The surface this nanobody covers has two parts: a helical face that mixes greasy and polar side chains, and a neighbouring stretch of strand and loop carrying lysine, arginine and tyrosine. It belongs to an Arm DNA-binding domain-containing protein from Flavobacteriales. All structures and binding outcomes here are computed, and none has been measured.

Target sequence: MNKTFNLLFFIKKNKIRTNGTAPIYLRITIDGKAADIAAKRYIGPQKWDGKAHKALGNSQEARTLNVYLKTLEQQV

Starting nanobody: EVQLVESGGGLVQPGRSLTLSCAASGFTFTNYDMGWYRQAPGKQRELVAAIFAAGTYYADSVKGRFTISRDNAKNSIYLQMNSLRPEDTALYYCAAIGDYSDVDYWGQGTQVTVSS

Folding the sequences together gives this model.
Amino acid sequence: MNKTFNLLFFIKKNKIRTNGTAPIYLRITIDGKAADIAAKRYIGPQKWDGKAHKALGNSQEARTLNVYLKTLEQQV
Amino acid sequence: EVQLVESGGGLVQPGRSLTLSCAASGFTFTNYDMGWYRQAPGKQRELVAAIFAAGTYYADSVKGRFTISRDNAKNSIYLQMNSLRPEDTALYYCAAIGDYSDVDYWGQGTQVTVSS
């Protein structure tokens, strides 16, 4: 049986700040066991693509956030 | 008053090198990720290199040729640009990147022109 390894970015909508932004987390799953680490970035839920697990759109801020998230993913 | 002041731009021949500098003042430098963006005429501003807390980023078009560095004691970042190509011609901006991944502060830019 092969071991599995998966990385997934998501937002925690239950932790929305007063400014309306939610924290982004990275979920690391190894053989069905998950651990979450904080990405130390925030985004408005309306700007988050929950199916693609990244910021929506092609604005400079969306592109910069997605670059940051990819950079963090590479450190794991 | 926040200032980001770029320097080191100029006109150079292809294959030559330039070093860009950015001196920051008026904010807590160590609280920010820092990056270099560039914009060619008629194109969108693009991130060229960044020093994030999570690691260092380079755009694919500059990997192996450009090196970003950061000196917190001097409140400065640098971009070493080697093996310059005509497609590197752009206005280069220093940027302070905030917690929401937008740029909180921009410099005014320094022009780099790579031409025979």

Residues are numbered sequentially along each chain, without an antibody scheme. At the start, the binder's CDR2 rests on the helical face, with its F52 against the target's V67, Y68 and T71. Binder D33 in CDR1 forms a salt bridge with target R41, and binder Y100 in CDR3 reaches target N19, T21 and Y42. Each step edits the baseline, meaning the best design so far.

## Step 1: positions 54 and 99

How would binding shift if the binder took on A to Y at position 54 and D to V at position 99? It is predicted to strengthen greatly, and both edits enter the baseline.

In CDR2, tyrosine keeps alanine's contacts with target Y68 and L72, reaches K40 and hydrogen-bonds to the backbone of A38. In CDR3, aspartate only grazes target R41 and Y42, whereas valine rests on Y42 and pairs with it backbone to backbone. Binder S101 loses its hydrogen bond to target R41. The added contacts plausibly outweigh that loss, though neither edit can be credited alone.

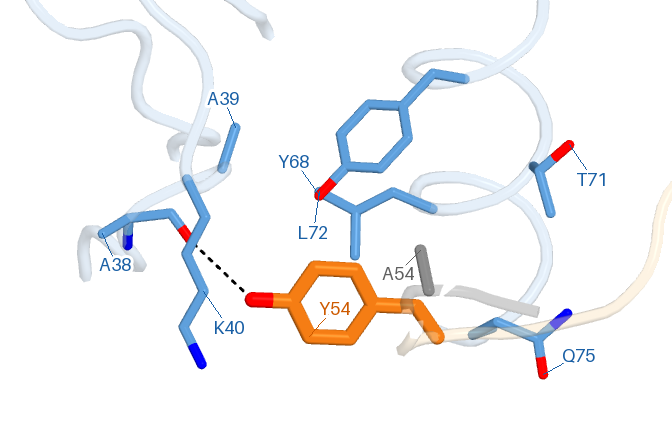
A to Y at position 54 near target A38, K40, Y68 and L72, with the old side chain gray, the new one orange and target residues blue. Each close-up shows one of several predicted models, with close polar atoms joined by dashes; the text goes by what most predictions agree on, which may be fewer bonds.

## Step 2: position 54

With Y to R at position 54, does the variant retain, exceed or fall short of the baseline's binding? It is predicted to fall far short, so tyrosine stays.

The tyrosine lies against target K40, Y68 and L72, while the arginine variant cannot be placed reliably. Trading a ring for a positive charge probably suits neither the greasy patch nor the nearby lysine.

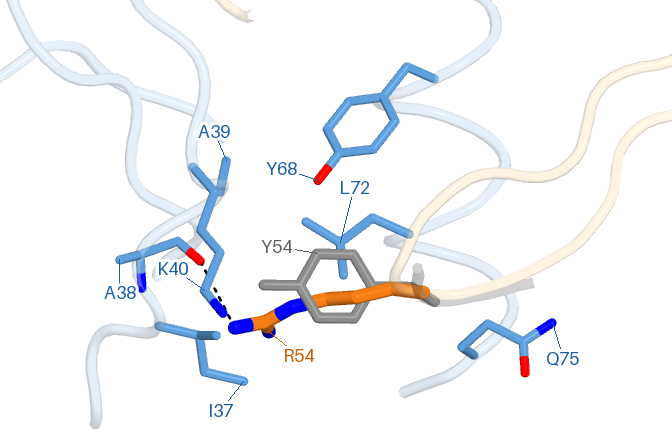
Y to R at position 54, with target A38, K40, Y68 and L72.

## Step 3: position 99

Should you worry that V to Y at position 99 might harm binding? Yes, binding is predicted to worsen, and valine is kept.

The backbone hydrogen bond with target Y42 survives, but the packing against that residue disappears. Valine's compact, branched shape is well suited to strands and may fit here better than a long ring.

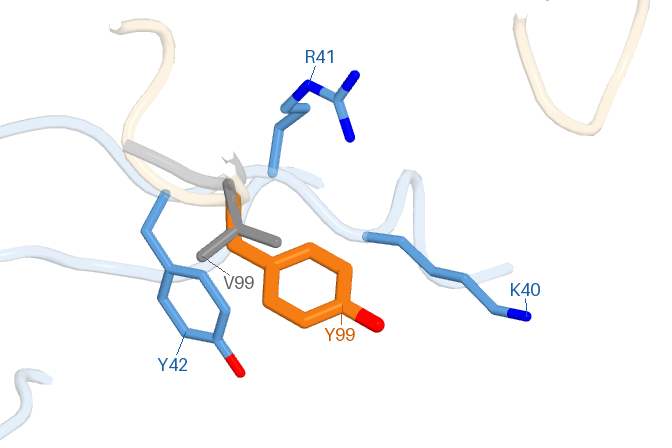
V to Y at position 99, beside target K40, R41 and Y42.

## Step 4: position 97

Relative to the baseline, does I to V at position 97 make a tighter or a looser binder? The prediction is much looser, so isoleucine remains.

In the baseline this CDR3 residue only brushes target R41 and T64, yet removing one carbon leaves no dependable model of the complex. The contacts do not explain so large an effect.

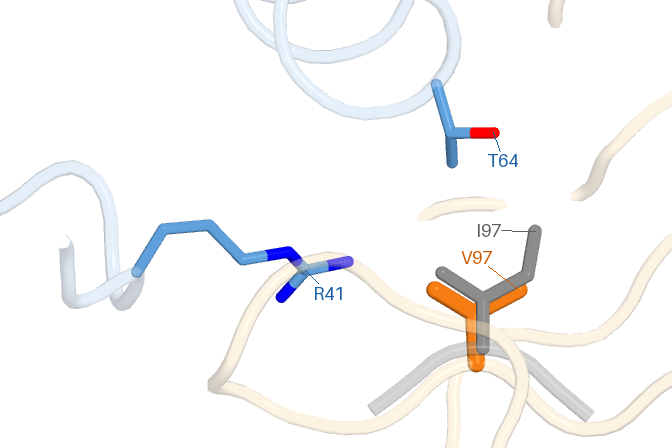
I to V at position 97, near target R41 and T64.

## Step 5: position 55

What does G to E at position 55 do to binding? It sharply weakens predicted binding, and the edit is dropped.

This CDR2 glycine lightly touches target T71 and Q75, and with glutamate the binder's placement becomes uncertain. There may be little room for a charged side chain, or the loop may need a bend that glycine makes easily.

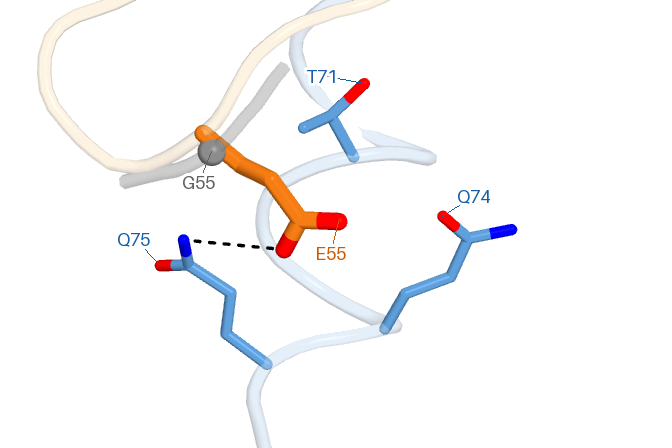
G to E at position 55, near target T71, Q74 and Q75.

## Step 6: position 54

How would binding shift with Y to W at position 54? It is expected to stay about the same, and the baseline keeps tyrosine.

Tryptophan gives up the hydrogen bond to target A38, holds on to K40, Y68 and L72, and adds A39 and Q75. The patch appears to accept another aromatic ring, with wider contact perhaps offsetting the lost bond.

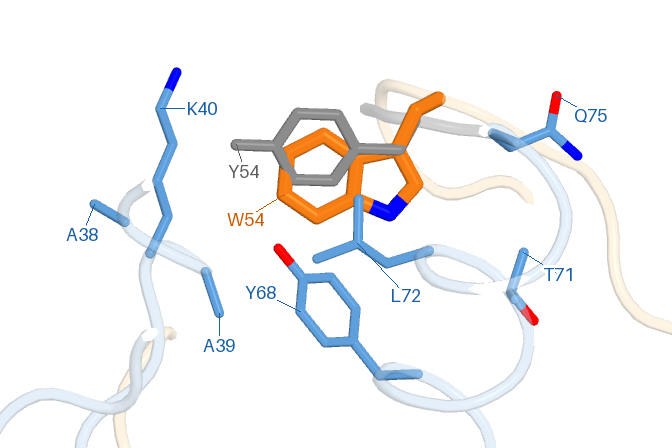
Y to W at position 54, among target A39, K40, Y68, L72 and Q75.

## Step 7: position 52

Does a binder with F to S at position 52 match, beat or trail the baseline? It trails far behind in predicted binding, so phenylalanine stays.

The ring covers V67, Y68 and T71 on the target helix, and the serine variant finds no convincing binding arrangement. A small polar side chain presumably cannot replace that hydrophobic cover.

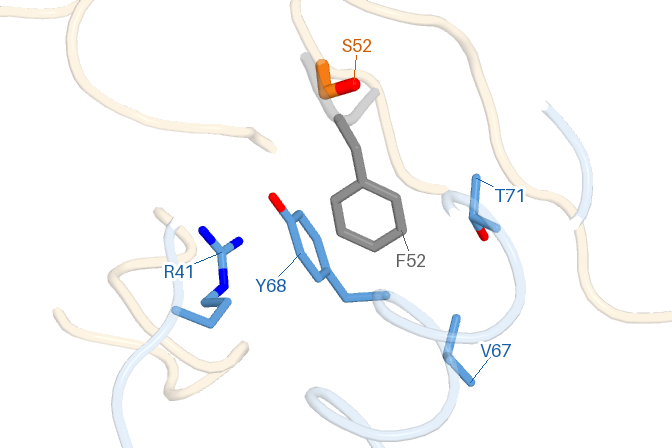
F to S at position 52, laid onto the earlier design's pose, with target V67, Y68 and T71.

## Step 8: position 33

Is D to Y at position 33 a reason to worry about binding? No, predicted binding is about level, though the baseline keeps aspartate.

Tyrosine replaces the salt bridge to target R41 with packing against R41 and Y68, plus hydrogen bonds to Y68 and the K40 backbone. Elsewhere, binder Y54 trades target Y68 for A39, and binder L47 and S101 lose touch with target V67 and L65, respectively. Gains and losses seem to cancel.

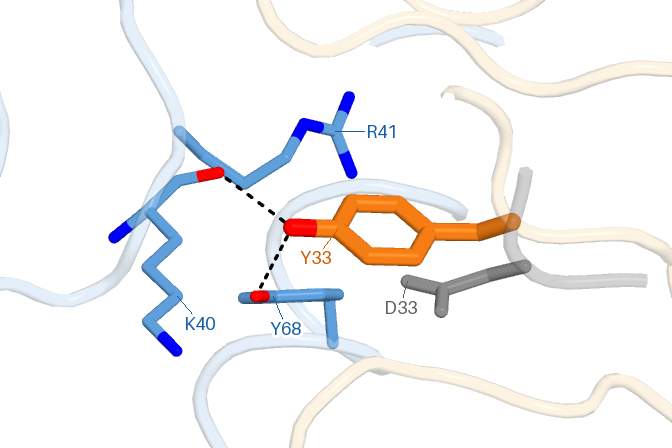
D to Y at position 33, beside target K40, R41 and Y68.

## Step 9: positions 54 and 101

Is the binder tighter or looser with Y to R at position 54 and S to D at position 101? It is computed to be far looser, and neither edit is kept.

In the baseline, binder Y54 meets the patch around target Y68, and binder S101 in CDR3 leans on target L65. The variant has no trustworthy placement. Since the arginine alone causes a large drop, the aspartate's effect cannot be read from this pair.

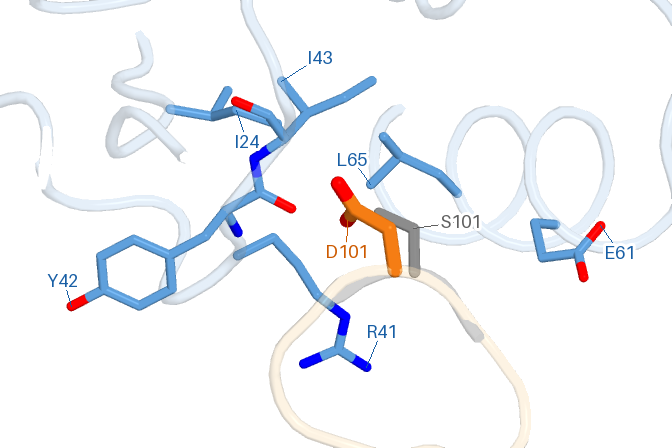
S to D at position 101, laid onto the earlier design's pose, with target R41, Y42, E61 and L65.

## Step 10: position 101

What does S to W at position 101 do to binding? It weakens it in the prediction, so serine remains.

Tryptophan keeps serine's contact with target L65 and also reaches K47, E61 and A62. Touching more residues need not help: a bulky ring may crowd this spot or shield charged groups from water.

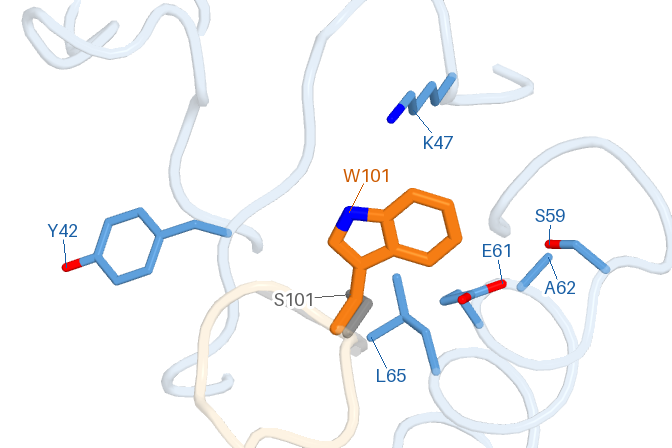
S to W at position 101, among target K47, E61, A62 and L65.

## Step 11: position 100

How would binding respond to Y to H at position 100? It is expected to weaken, and tyrosine is retained.

Histidine still lies against target T21 and Y42 but loses the hydrogen bond to N19. A close approach of like charges, binder D102 and target E61, also disappears without rescuing the result. The smaller, more polar ring may offer too little reach and surface.

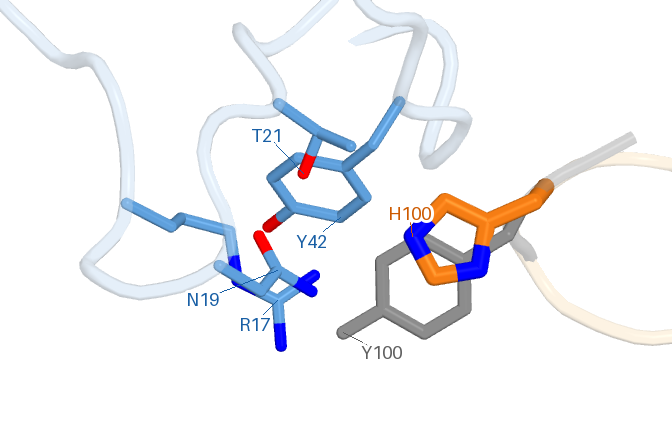
Y to H at position 100, near target N19, T21 and Y42.

## Step 12: position 54

With Y to F at position 54, does the variant retain, exceed or fall short of the baseline's binding? It is predicted to exceed it, and becomes the new baseline.

Without its hydroxyl, the ring loses the bond to target A38 and the contact with K40. It keeps target Y68 and L72 and gains T71 and Q75, all on the helix. This suggests that fitting a hydrophobic ring to the helix matters more than the hydrogen bond.

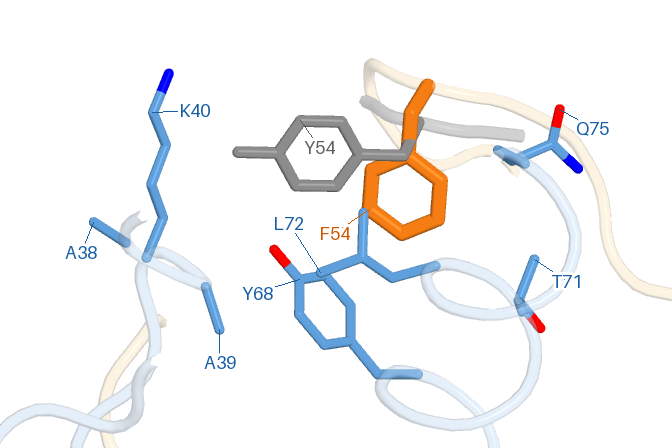
Y to F at position 54, with target A38, Y68, T71, L72 and Q75.

## Step 13: position 52

Should you worry that F to E at position 52 might harm binding? Yes, predicted binding is far worse, and the edit is set aside.

The ring that covers target V67, Y68 and T71 is gone, and no reliable complex emerges. Burying a charge is costly, but serine also fares badly here, so losing the ring is the likely common cause.

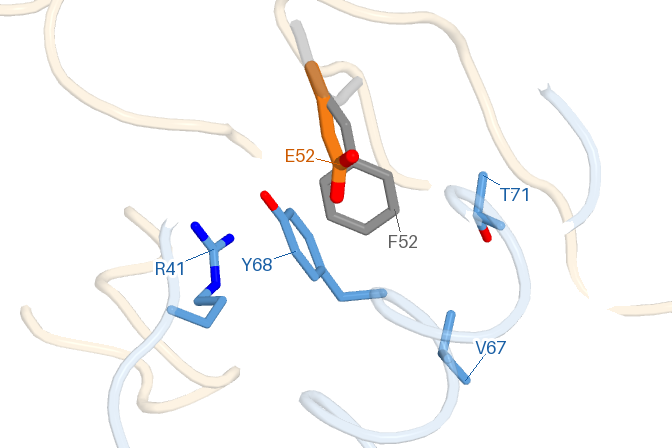
F to E at position 52, laid onto the earlier design's pose, with target V67, Y68 and T71.

## Step 14: position 98

Relative to the baseline, does G to E at position 98 tighten or loosen binding? Modelled binding loosens greatly, so glycine stays.

Like glycine, glutamate only skims target R41, forming no salt bridge. Next door, binder V99 shifts to target K40 and R41, losing both its backbone pairing and its packing with Y42. Binder Y100 also loses target T21. Glycine probably permits the CDR3 shape that keeps these neighbours aligned.

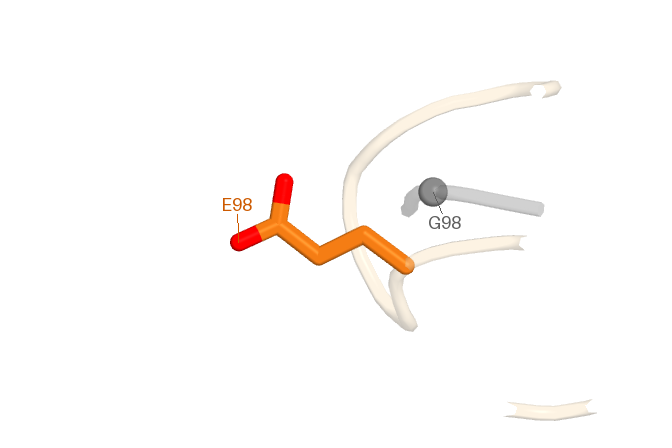
G to E at position 98, with no target residue close enough to be drawn.

## Step 15: position 53

What does A to Y at position 53 do to binding? It strengthens predicted binding, and the edit joins the baseline.

Alanine at this CDR2 position makes no lasting contact, whereas tyrosine reaches target K40. A ring can lie along lysine's hydrocarbon stem, and this one may help by recovering the contact that binder position 54 gives up in step 12.

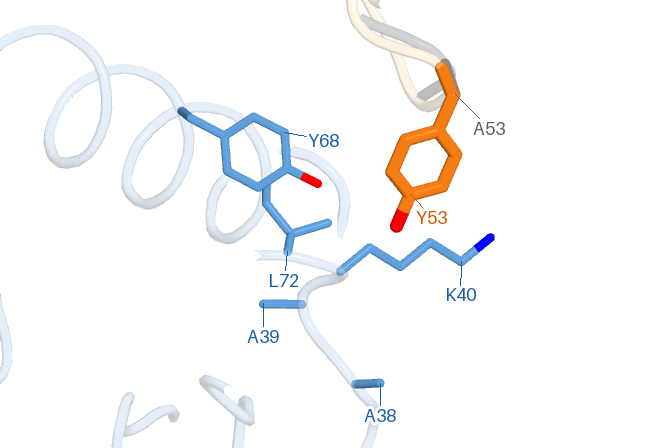
A to Y at position 53, near target A38, A39 and K40.

## Step 16: positions 53 and 100

How would binding shift with Y to N at position 53 and Y to I at position 100? It is predicted to weaken greatly, so both tyrosines stay.

Asparagine loses the contact with target K40. Binder Y100, which in this baseline rests on target T21 and Y42 without bonding to N19, gives way to an isoleucine that only grazes them and their neighbours. Both lost rings may matter, but their shares cannot be separated.

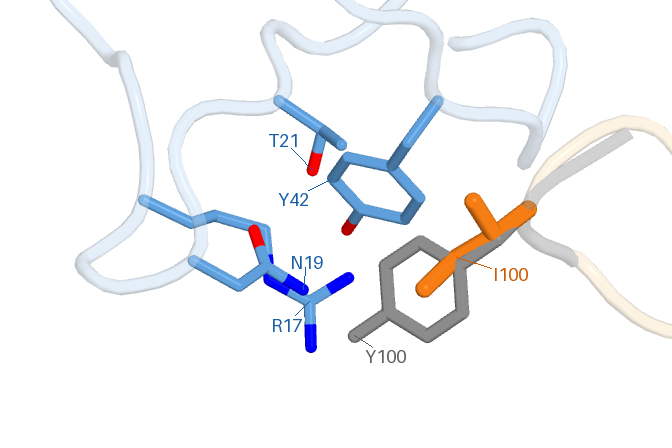
Y to I at position 100, near target R17, N19, T21 and Y42.

## Step 17: positions 54 and 101

Does a binder with F to G at position 54 and S to T at position 101 match, beat or trail the baseline? Its predicted binding trails, and neither edit is kept.

Glycine scarcely reaches target Y68, T71, L72 and Q75, which phenylalanine covers. Threonine meets target I43 but loses serine's contact with L65 and the hydrogen bond serine now makes to the Y42 backbone. Either edit, or both, could account for the decline.

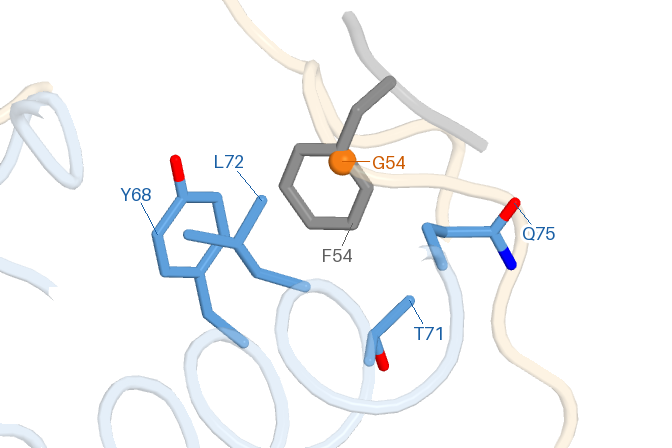
F to G at position 54, facing target Y68, T71, L72 and Q75.

## What this target wants

The best design overall comes from step 15 and is predicted to bind far better than the start, with a confidently modelled interface. It carries A to Y at position 53, A to F at position 54 and D to V at position 99.

Final nanobody: EVQLVESGGGLVQPGRSLTLSCAASGFTFTNYDMGWYRQAPGKQRELVAAIFYFGTYYADSVKGRFTISRDNAKNSIYLQMNSLRPEDTALYYCAAIGVYSDVDYWGQGTQVTVSS

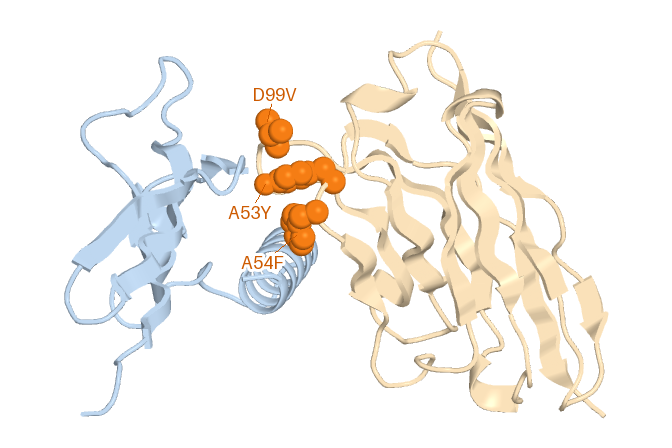
The whole final complex, with the target pale blue, the binder pale orange and side chains that differ from the start as orange spheres.

In CDR2, the predictions favor a run of aromatic rings: F52 over target V67, Y68 and T71, Y53 against target K40, and F54 along the helix. At binder position 54, phenylalanine leads, with tyrosine and tryptophan about level behind it.

In CDR3, they favor a compact V99 paired with the backbone of target Y42, a tyrosine at 100 over target T21 and Y42, and a small serine at 101. In CDR1, position 33 can meet target R41 with either aspartate or tyrosine. The binder's framework residues Y37, Q44, R45, L47 and W106 also meet the helical face, though no step tests them.

The predictions argue against serine or glutamate at binder position 52, arginine at 54, and bulky rings at 99 or 101. They also favor leaving the binder's G55, I97 and G98 alone: these hardly touch the target, yet the edit tried at each brings a large loss in computed binding.